The target was zebrafish WD repeat domain-containing protein 83 (wdr83).

Target sequence: MAFPQPRPQAPQLPQHLWRTVDCQQGAVRAVRFNADGNYLLTCGSDKSLKLWSVSRGTLLKTYSGHGYEVLDADGSYDNSQLCSCSSDKTVILWDVASGQVTRKLRGHAGKVNCVQFNEEATVMLSGSIDGTVRCWDTRSRRMEPIQILDESQDGISSLKVSEHELLTGSVDGRVRRYDLRMGQLQVDYIGSPITCVCFSRDGQCTLSSSLDSTVRLLDKSTGEMLGEYSGHVNKGYKLDCCLTDKDTHVLSCSEDGHVYYWDLVEGSLTLKLPVGKAVVQSLSFHPTEPRLLTSMEGRVQVWGAEPEDAAENES

Starting nanobody, numbered sequentially along the chain: QVQLVETGGGLVQPGGSLRLSCTASGFSFTTYYMSWVRQAPGKGLEWLSGISTGNYHTYYADSVKGRFTISRDNAKNTLYLQMNSLQPDDTAVYFCARLPDEWYLPYGSFDYWGQGTQVTVSS

In silico complex, binder last:
Amino acid sequence: MAFPQPRPQAPQLPQHLWRTVDCQQGAVRAVRFNADGNYLLTCGSDKSLKLWSVSRGTLLKTYSGHGYEVLDADGSYDNSQLCSCSSDKTVILWDVASGQVTRKLRGHAGKVNCVQFNEEATVMLSGSIDGTVRCWDTRSRRMEPIQILDESQDGISSLKVSEHELLTGSVDGRVRRYDLRMGQLQVDYIGSPITCVCFSRDGQCTLSSSLDSTVRLLDKSTGEMLGEYSGHVNKGYKLDCCLTDKDTHVLSCSEDGHVYYWDLVEGSLTLKLPVGKAVVQSLSFHPTEPRLLTSMEGRVQVWGAEPEDAAENES
Amino acid sequence: QVQLVETGGGLVQPGGSLRLSCTASGFSFTTYYMSWVRQAPGKGLEWLSGISTGNYHTYYADSVKGRFTISRDNAKNTLYLQMNSLQPDDTAVYFCARLPDEWYLPYGSFDYWGQGTQVTVSS
Repeated sequence: MAFPQPRPQAPQLPQHLWRTVDCQQGAVRAVRFNADGNYLLTCGSDKSLKLWSVSRGTLLKTYSGHGYEVLDADGSYDNSQLCSCSSDKTVILWDVASGQVTRKLRGHAGKVNCVQFNEEATVMLSGSIDGTVRCWDTRSRRMEPIQILDESQDGISSLKVSEHELLTGSVDGRVRRYDLRMGQLQVDYIGSPITCVCFSRDGQCTLSSSLDSTVRLLDKSTGEMLGEYSGHVNKGYKLDCCLTDKDTHVLSCSEDGHVYYWDLVEGSLTLKLPVGKAVVQSLSFHPTEPRLLTSMEGRVQVWGAEPEDAAENES
Repeated sequence: QVQLVETGGGLVQPGGSLRLSCTASGFSFTTYYMSWVRQAPGKGLEWLSGISTGNYHTYYADSVKGRFTISRDNAKNTLYLQMNSLQPDDTAVYFCARLPDEWYLPYGSFDYWGQGTQVTVSS
């Protein structure tokens, strides 16, 4: 007696709205999960950085100290520190619990578009419209960067750190990957201003979004283009892209108010998630769960793979 | 103090060419997107062209695409507009302008403007 074959099921993708948070920060320029995915950061055009509980949707703390819009932020792996960057040309290191500025770092000649801790939170990396990436020692009271990377011929839009590697995206249309142990640099020419870069979860690929309304997946070691994803609108905004928690789909924000999902391998559009009627400027995917954050104007929304149920909400 | 000084305007016959220059001082020119705008007599401001910080992306209004070319020389802190095939309706004061936000292609506010240079296209 043969058992019937199980019916195939669609991948579980975050498409069900769980929460809406009105951040009261003006426009939210960036939304970020913390390292464990239990908290989220919101970067406000009102100059504030806010920390929220993902599960409760409640504000935990407001960090005030930037002189202009906050453009990006990151949390340390142990949840003890935050870093942020701003149109005021500074990077700030914050103590999470006290809300105090630990250091306010100057040196960039223009807006600082992106910031991230390395995995150990011993270094902050920042990228600016001035075309430099600057490395800052978190453990020292020294106010000068420990390293400046100036290979880019236009502004830095995005950076990501994974292990010993730094990935950067530039308005000069190039994605750069630095091997910090070996001192090596790989350059991949995309040809249009880069808005976001990231690594795949397995570390074998890089993903980039650019102002030609195209997201591209490249093999990290060879530079070969493995996938190309389009149909969304990305013509004038710094929009985020990412991969799902299990590297099954590619996501991008869009200026048409949607988040687009493509199958990683086939390249076909799987889902066009309606977020609203304005630019979806930022997104962040949970590190280990099918959960998505989106920002549109002053609102952040949390999306899950299953609808919330009143009976399950009691459990 | 931020200064933008346009030069190169003048009188030209229809079908002619001009090259405008804008010399920048008082700020880090290489970290700003720049634009050219114009104002014809009795009309509002019309955005013409924009450029990223390093010549890697250029943008044009449909009215000038193919006729005008924007460029910059960051070593000289100078923005250029090459204007070809000029017609009488190109008569205007031409301004260079600084963009405060590089991600806000032609839809953003300009924070500083030059005093302008007059271009007159007449037979």

All structures and binding effects described here came from computation rather than experiment.

The first mutant changed glutamate 102 to tryptophan, tryptophan 103 to tyrosine and leucine 105 to tryptophan in CDR3, and ranked worse than the starting design, which stayed the reference. Originally, Glu102 hydrogen-bonded to the target's Asn113, Trp103 lay against its Ser157, Thr195, Leu211, Tyr237 and Lys238, and Leu105 made no consistent contact. The mutant could not be placed reliably, leaving its contacts unknown.

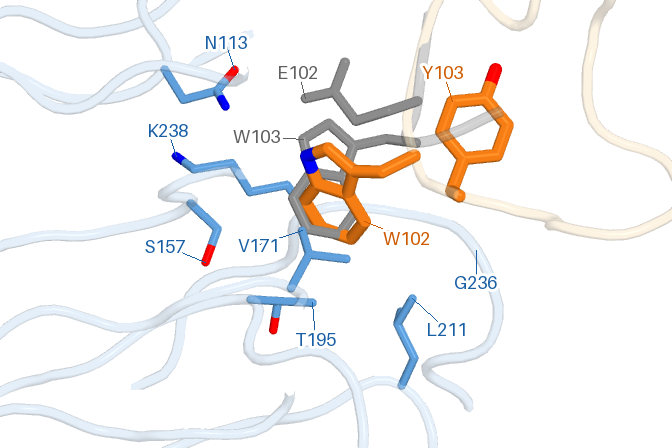
Glutamate 102 to tryptophan and tryptophan 103 to tyrosine, with old side chains gray, new ones orange and target residues, including Asn113 and Leu211, blue. Only one of the repeated predictions is pictured each time, with dashes for its possible hydrogen bonds; some don't hold up in repeat predictions, and the text doesn't count them.

Changing tyrosine 56 to glutamate in CDR2, with tryptophan 103 to methionine, was also predicted to be deleterious. Tyr56 had hydrogen-bonded to target Gln153 and rested against target Asp172, where a carboxylate might be repelled. Methionine, meanwhile, lacks tryptophan's broad, flat face. No dependable pose emerged, and either edit could have been responsible.

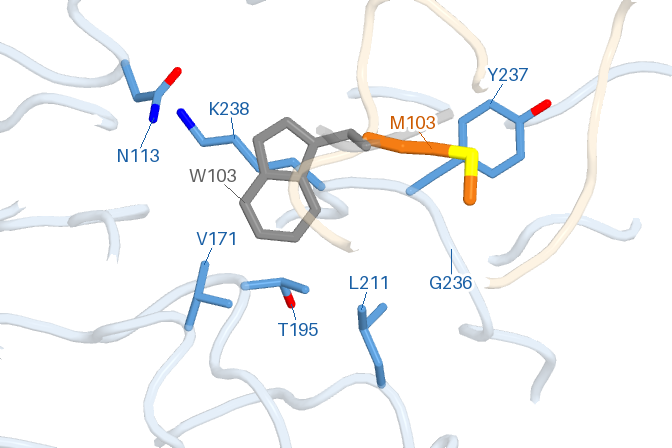
Tryptophan 103 to methionine, among target Thr195, Leu211, Tyr237 and Lys238.

The next mutant combined serine 28 to threonine in CDR1 with threonine 53 to serine and histidine 57 to tyrosine in CDR2. It came out ahead in the prediction and became the reference. Tyr57 kept histidine's contact with target Pro193 and also reached Leu211, while Ser53 retained a hydrogen bond to target Asp154 but gave up a backbone bond there and packing on Ile129. Binder residue 28 only grazed target Ala109 either way. Wider hydrophobic coverage by Tyr57 was a plausible explanation, though no edit was tested alone.

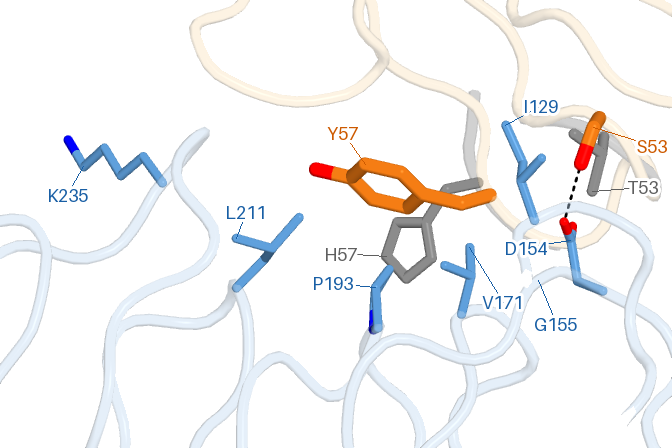
Histidine 57 to tyrosine and threonine 53 to serine, with target Ile129, Asp154, Pro193 and Leu211.

With threonine 28 to methionine, serine 53 to threonine and tyrosine 57 to histidine, the nanobody ranked far worse. This undid both recent CDR2 edits, including the tyrosine that reached target Leu211. The binder's placement became uncertain, and methionine's share of the cost could not be separated.

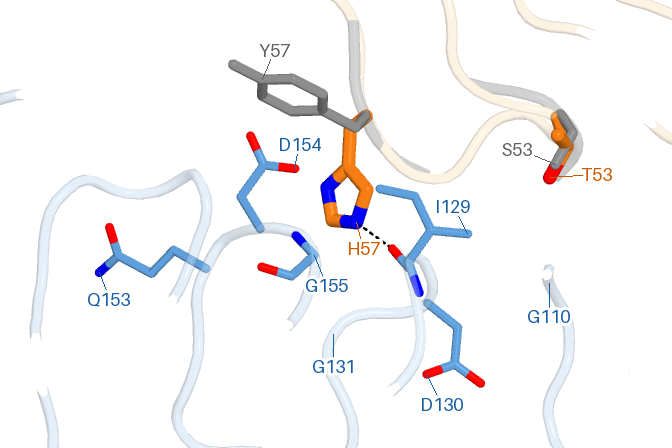
Tyrosine 57 to histidine and serine 53 to threonine, with the old binder superposed on the new pose near target Ile129, Asp130 and Asp154.

The same two reversions, this time with serine 52 to asparagine, were predicted to make binding much weaker. Ser52 had hydrogen-bonded to target Asp154, and a bulkier amide may have fitted poorly. Without a trustworthy pose, however, the reversions were equally suspect.

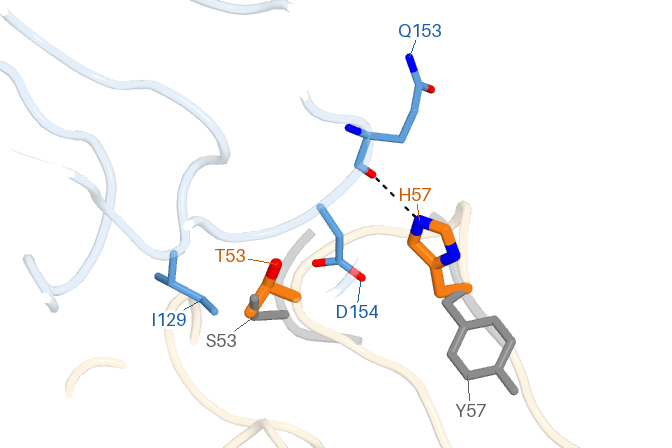
Tyrosine 57 to histidine and serine 53 to threonine, with the old binder overlaid on the new pose beside target Ile129, Gln153 and Asp154.

A single CDR1 edit, tyrosine 33 to lysine, came out far behind in the prediction. The ring had leaned on target Ile129, and the mutant found no convincing placement. A flexible, charged side chain was probably a poor partner for that hydrophobic surface.

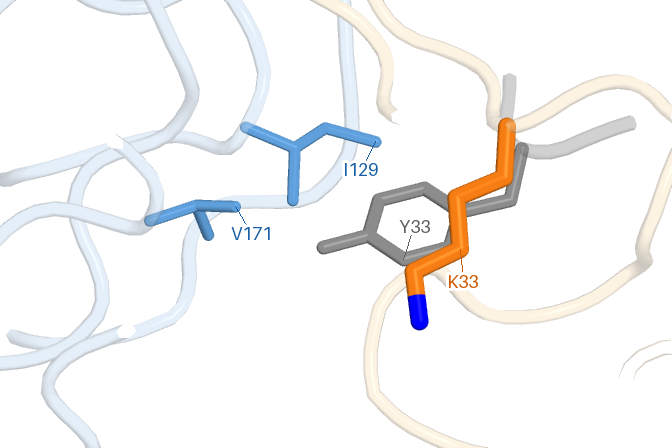
Tyrosine 33 to lysine, beside target Ile129 and Val171.

Changing tyrosine 33 to tryptophan was predicted to make binding much tighter, and this mutant became the reference. The indole settled against target Val171 rather than Ile129, which binder Ser53 now contacted. The binder's Tyr57 and Trp103 gained hydrogen bonds to the target backbone at Lys235 and Lys238, respectively. The larger ring apparently seated the loops well enough to outweigh losing Asp101's salt bridge to target Lys111 and Glu102's contacts with target Asn113 and Ile129.

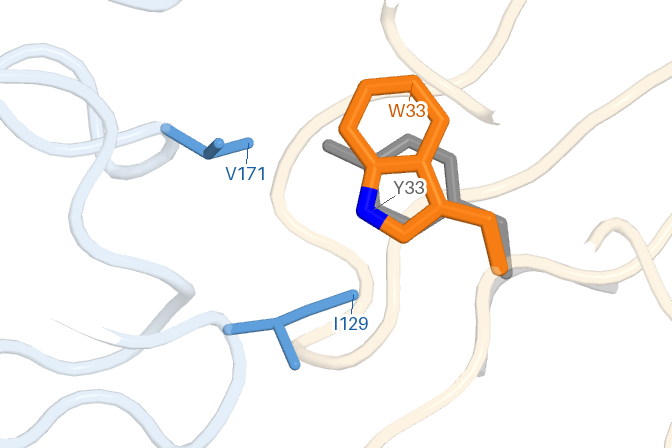
Tyrosine 33 to tryptophan, beside target Ile129 and Val171.

Tyrosine 32 to leucine in CDR1, with asparagine 55 to serine in CDR2, was predicted to be neutral and was not kept. Either side chain at 32 merely brushed target Ile129, and residue 55 bonded to target Asp154 through its backbone, which serine did too.

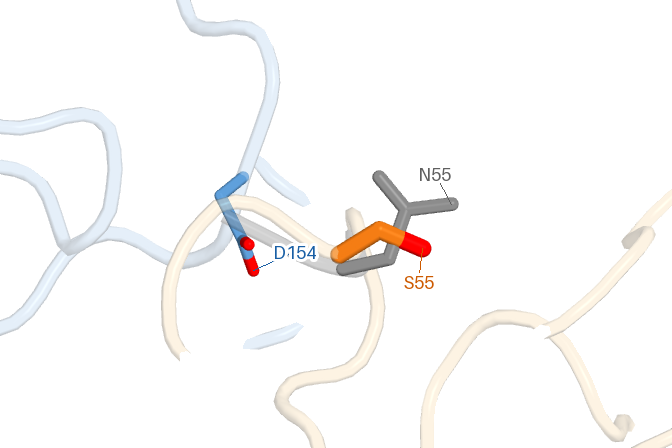
Asparagine 55 to serine, next to target Asp154.

Asparagine 55 to histidine ranked about level, leaving the reference unchanged. The backbone bond to target Asp154 again survived, and losing the one between binder Trp103 and target Lys238 carried no evident cost.

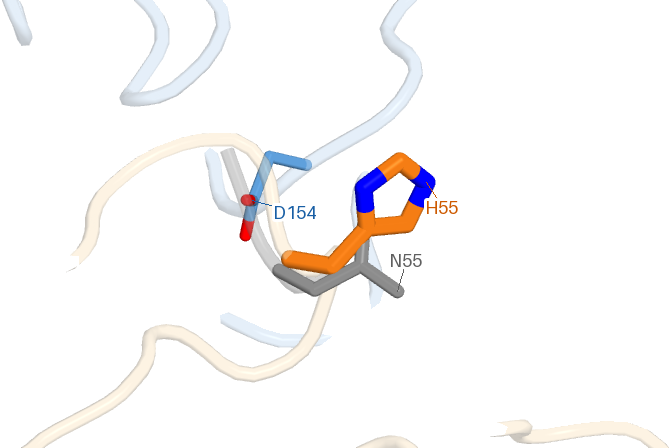
Asparagine 55 to histidine, next to target Asp154.

On changing tryptophan 103 to arginine, the modelled interface deteriorated sharply. Of the broad target patch under the indole, arginine held only Tyr237, by packing and a hydrogen bond. The nanobody shifted, and its Thr31 left target Ala109 and Asp130. This lone edit suggested that Trp103 anchored the pose.

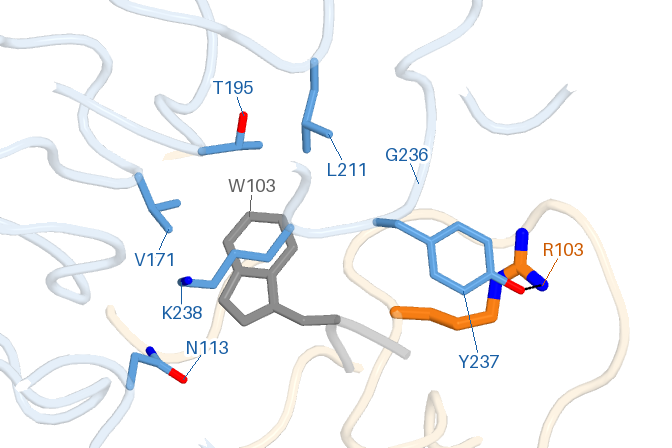
Tryptophan 103 to arginine, among target Val171, Leu211, Tyr237 and Lys238.

Threonine 30 to arginine in CDR1, together with asparagine 55 to glycine, was predicted to be beneficial, and both entered the reference. Arg30 lightly touched target Ala109 and Asp130, where threonine had no stable contact, and Gly55 preserved the backbone bond to target Asp154. Binder Tyr107 picked up target Tyr237, while Tyr57 lost its bond to target Lys235. Charge complementarity or glycine's backbone freedom may have helped, but the contacts did not settle the cause.

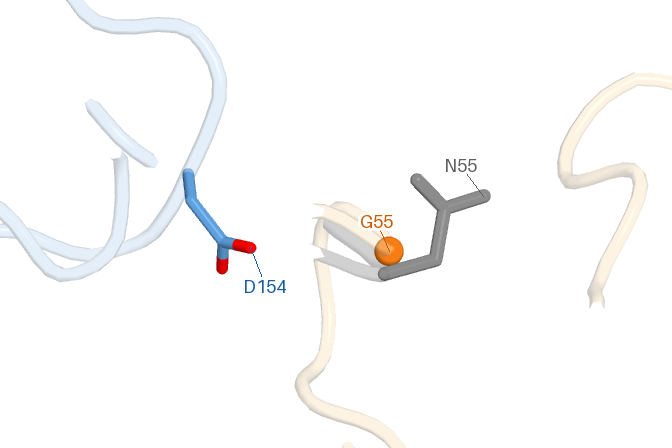
Asparagine 55 to glycine, next to target Asp154.

The mutant carrying threonine 31 to leucine and tryptophan 103 to glutamate ranked far worse. Leu31 stayed on target Ala109 and Asp130, trading Gly110 for Ile129. Glu103 abandoned tryptophan's whole patch for a salt bridge with target Lys111. That ion pair seemingly could not replace the lost packing, although leucine may also have contributed.

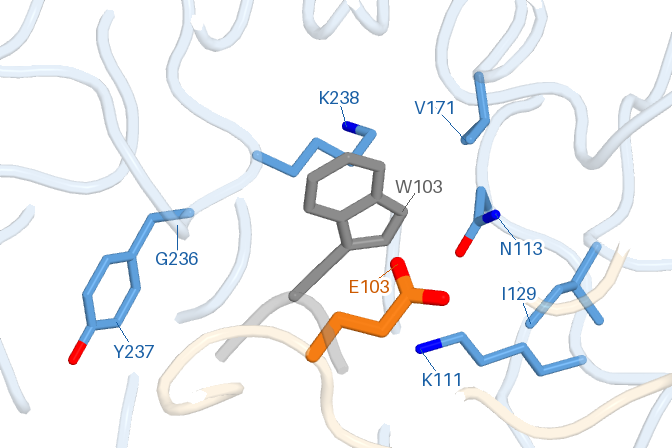
Tryptophan 103 to glutamate, with target Lys111, Val171, Tyr237 and Lys238.

Serine 52 to glutamate with tyrosine 57 to serine fell far behind in the prediction. No reliable pose was found, but the edits would have put an acid beside target Asp154 and removed the ring covering target Pro193 and Leu211.

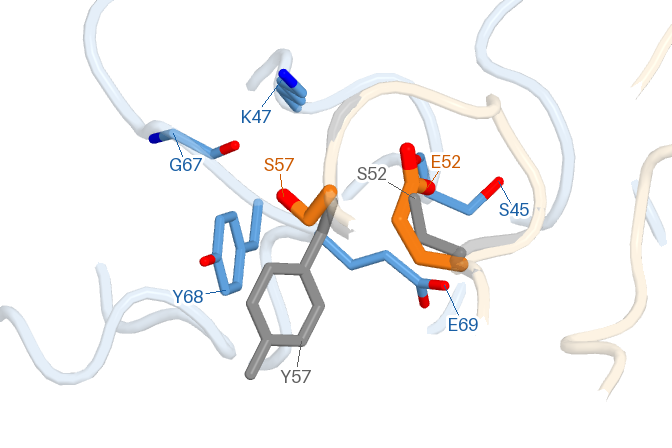
Tyrosine 57 to serine and serine 52 to glutamate, with the old binder superposed on the new pose near target Lys47, Tyr68 and Glu69.

With serine 52 to lysine and tyrosine 56 to serine, the nanobody was predicted to bind much more weakly. Its placement was again doubtful. Despite a complementary charge, lysine may have been too long to replace serine at target Asp154, and Ser56 lacked the ring that had covered target Gln153, Asp154 and Asp172.

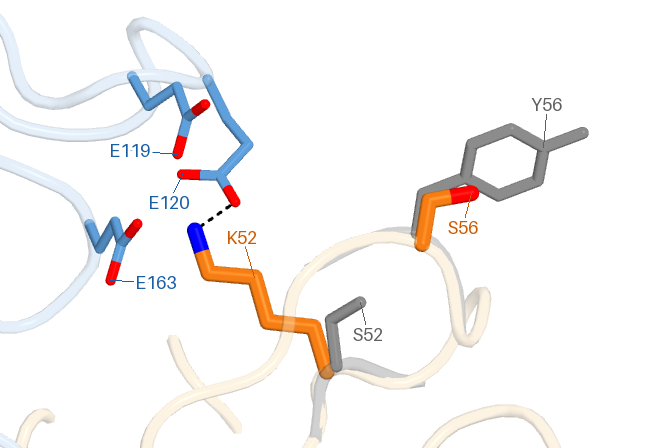
Tyrosine 56 to serine and serine 52 to lysine, with the old binder overlaid on the new pose near target Glu119, Glu120 and Glu163.

The best design overall carried Thr28, Arg30, Trp33, Ser53, Gly55 and Tyr57. It ranked far better than the start, and its interface was modelled with confidence.

Final sequence: QVQLVETGGGLVQPGGSLRLSCTASGFTFRTYWMSWVRQAPGKGLEWLSGISSGGYYTYYADSVKGRFTISRDNAKNTLYLQMNSLQPDDTAVYFCARLPDEWYLPYGSFDYWGQGTQVTVSS

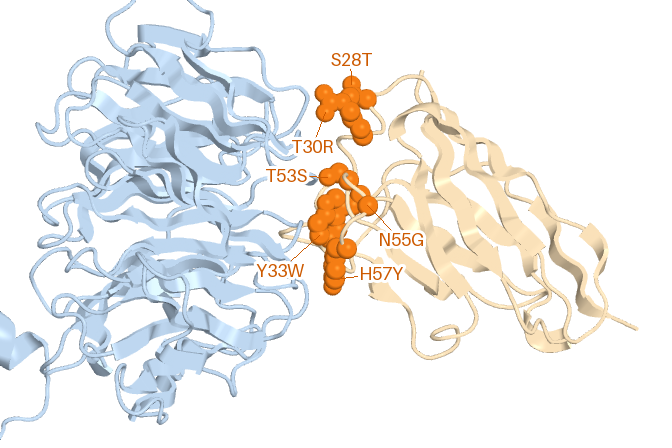
The final complex, with the target pale blue, the binder pale orange and side chains differing from the start as orange spheres.

Against this target, the predictions favored large aromatics: Trp103 across the target's patch around Leu211 and Tyr237, Trp33 on its Val171, Tyr57 on its Pro193 and Leu211, and Tyr56 by its Gln153. Only the tryptophans were supported by single edits. The predictions also favored a compact CDR2 hydrogen-bonding to target Asp154 through Ser52, Ser53 and the backbone of residues 54 to 56, with position 55 tolerating several side chains. Acids at binder positions 101 and 102 paired with target Arg29 and Lys111 in the final model, though those pairings varied between mutants. The changes to avoid were charged replacements for the rings at 33 and 103 and, less certainly, longer side chains at 52 or loss of the tyrosines at 56 and 57.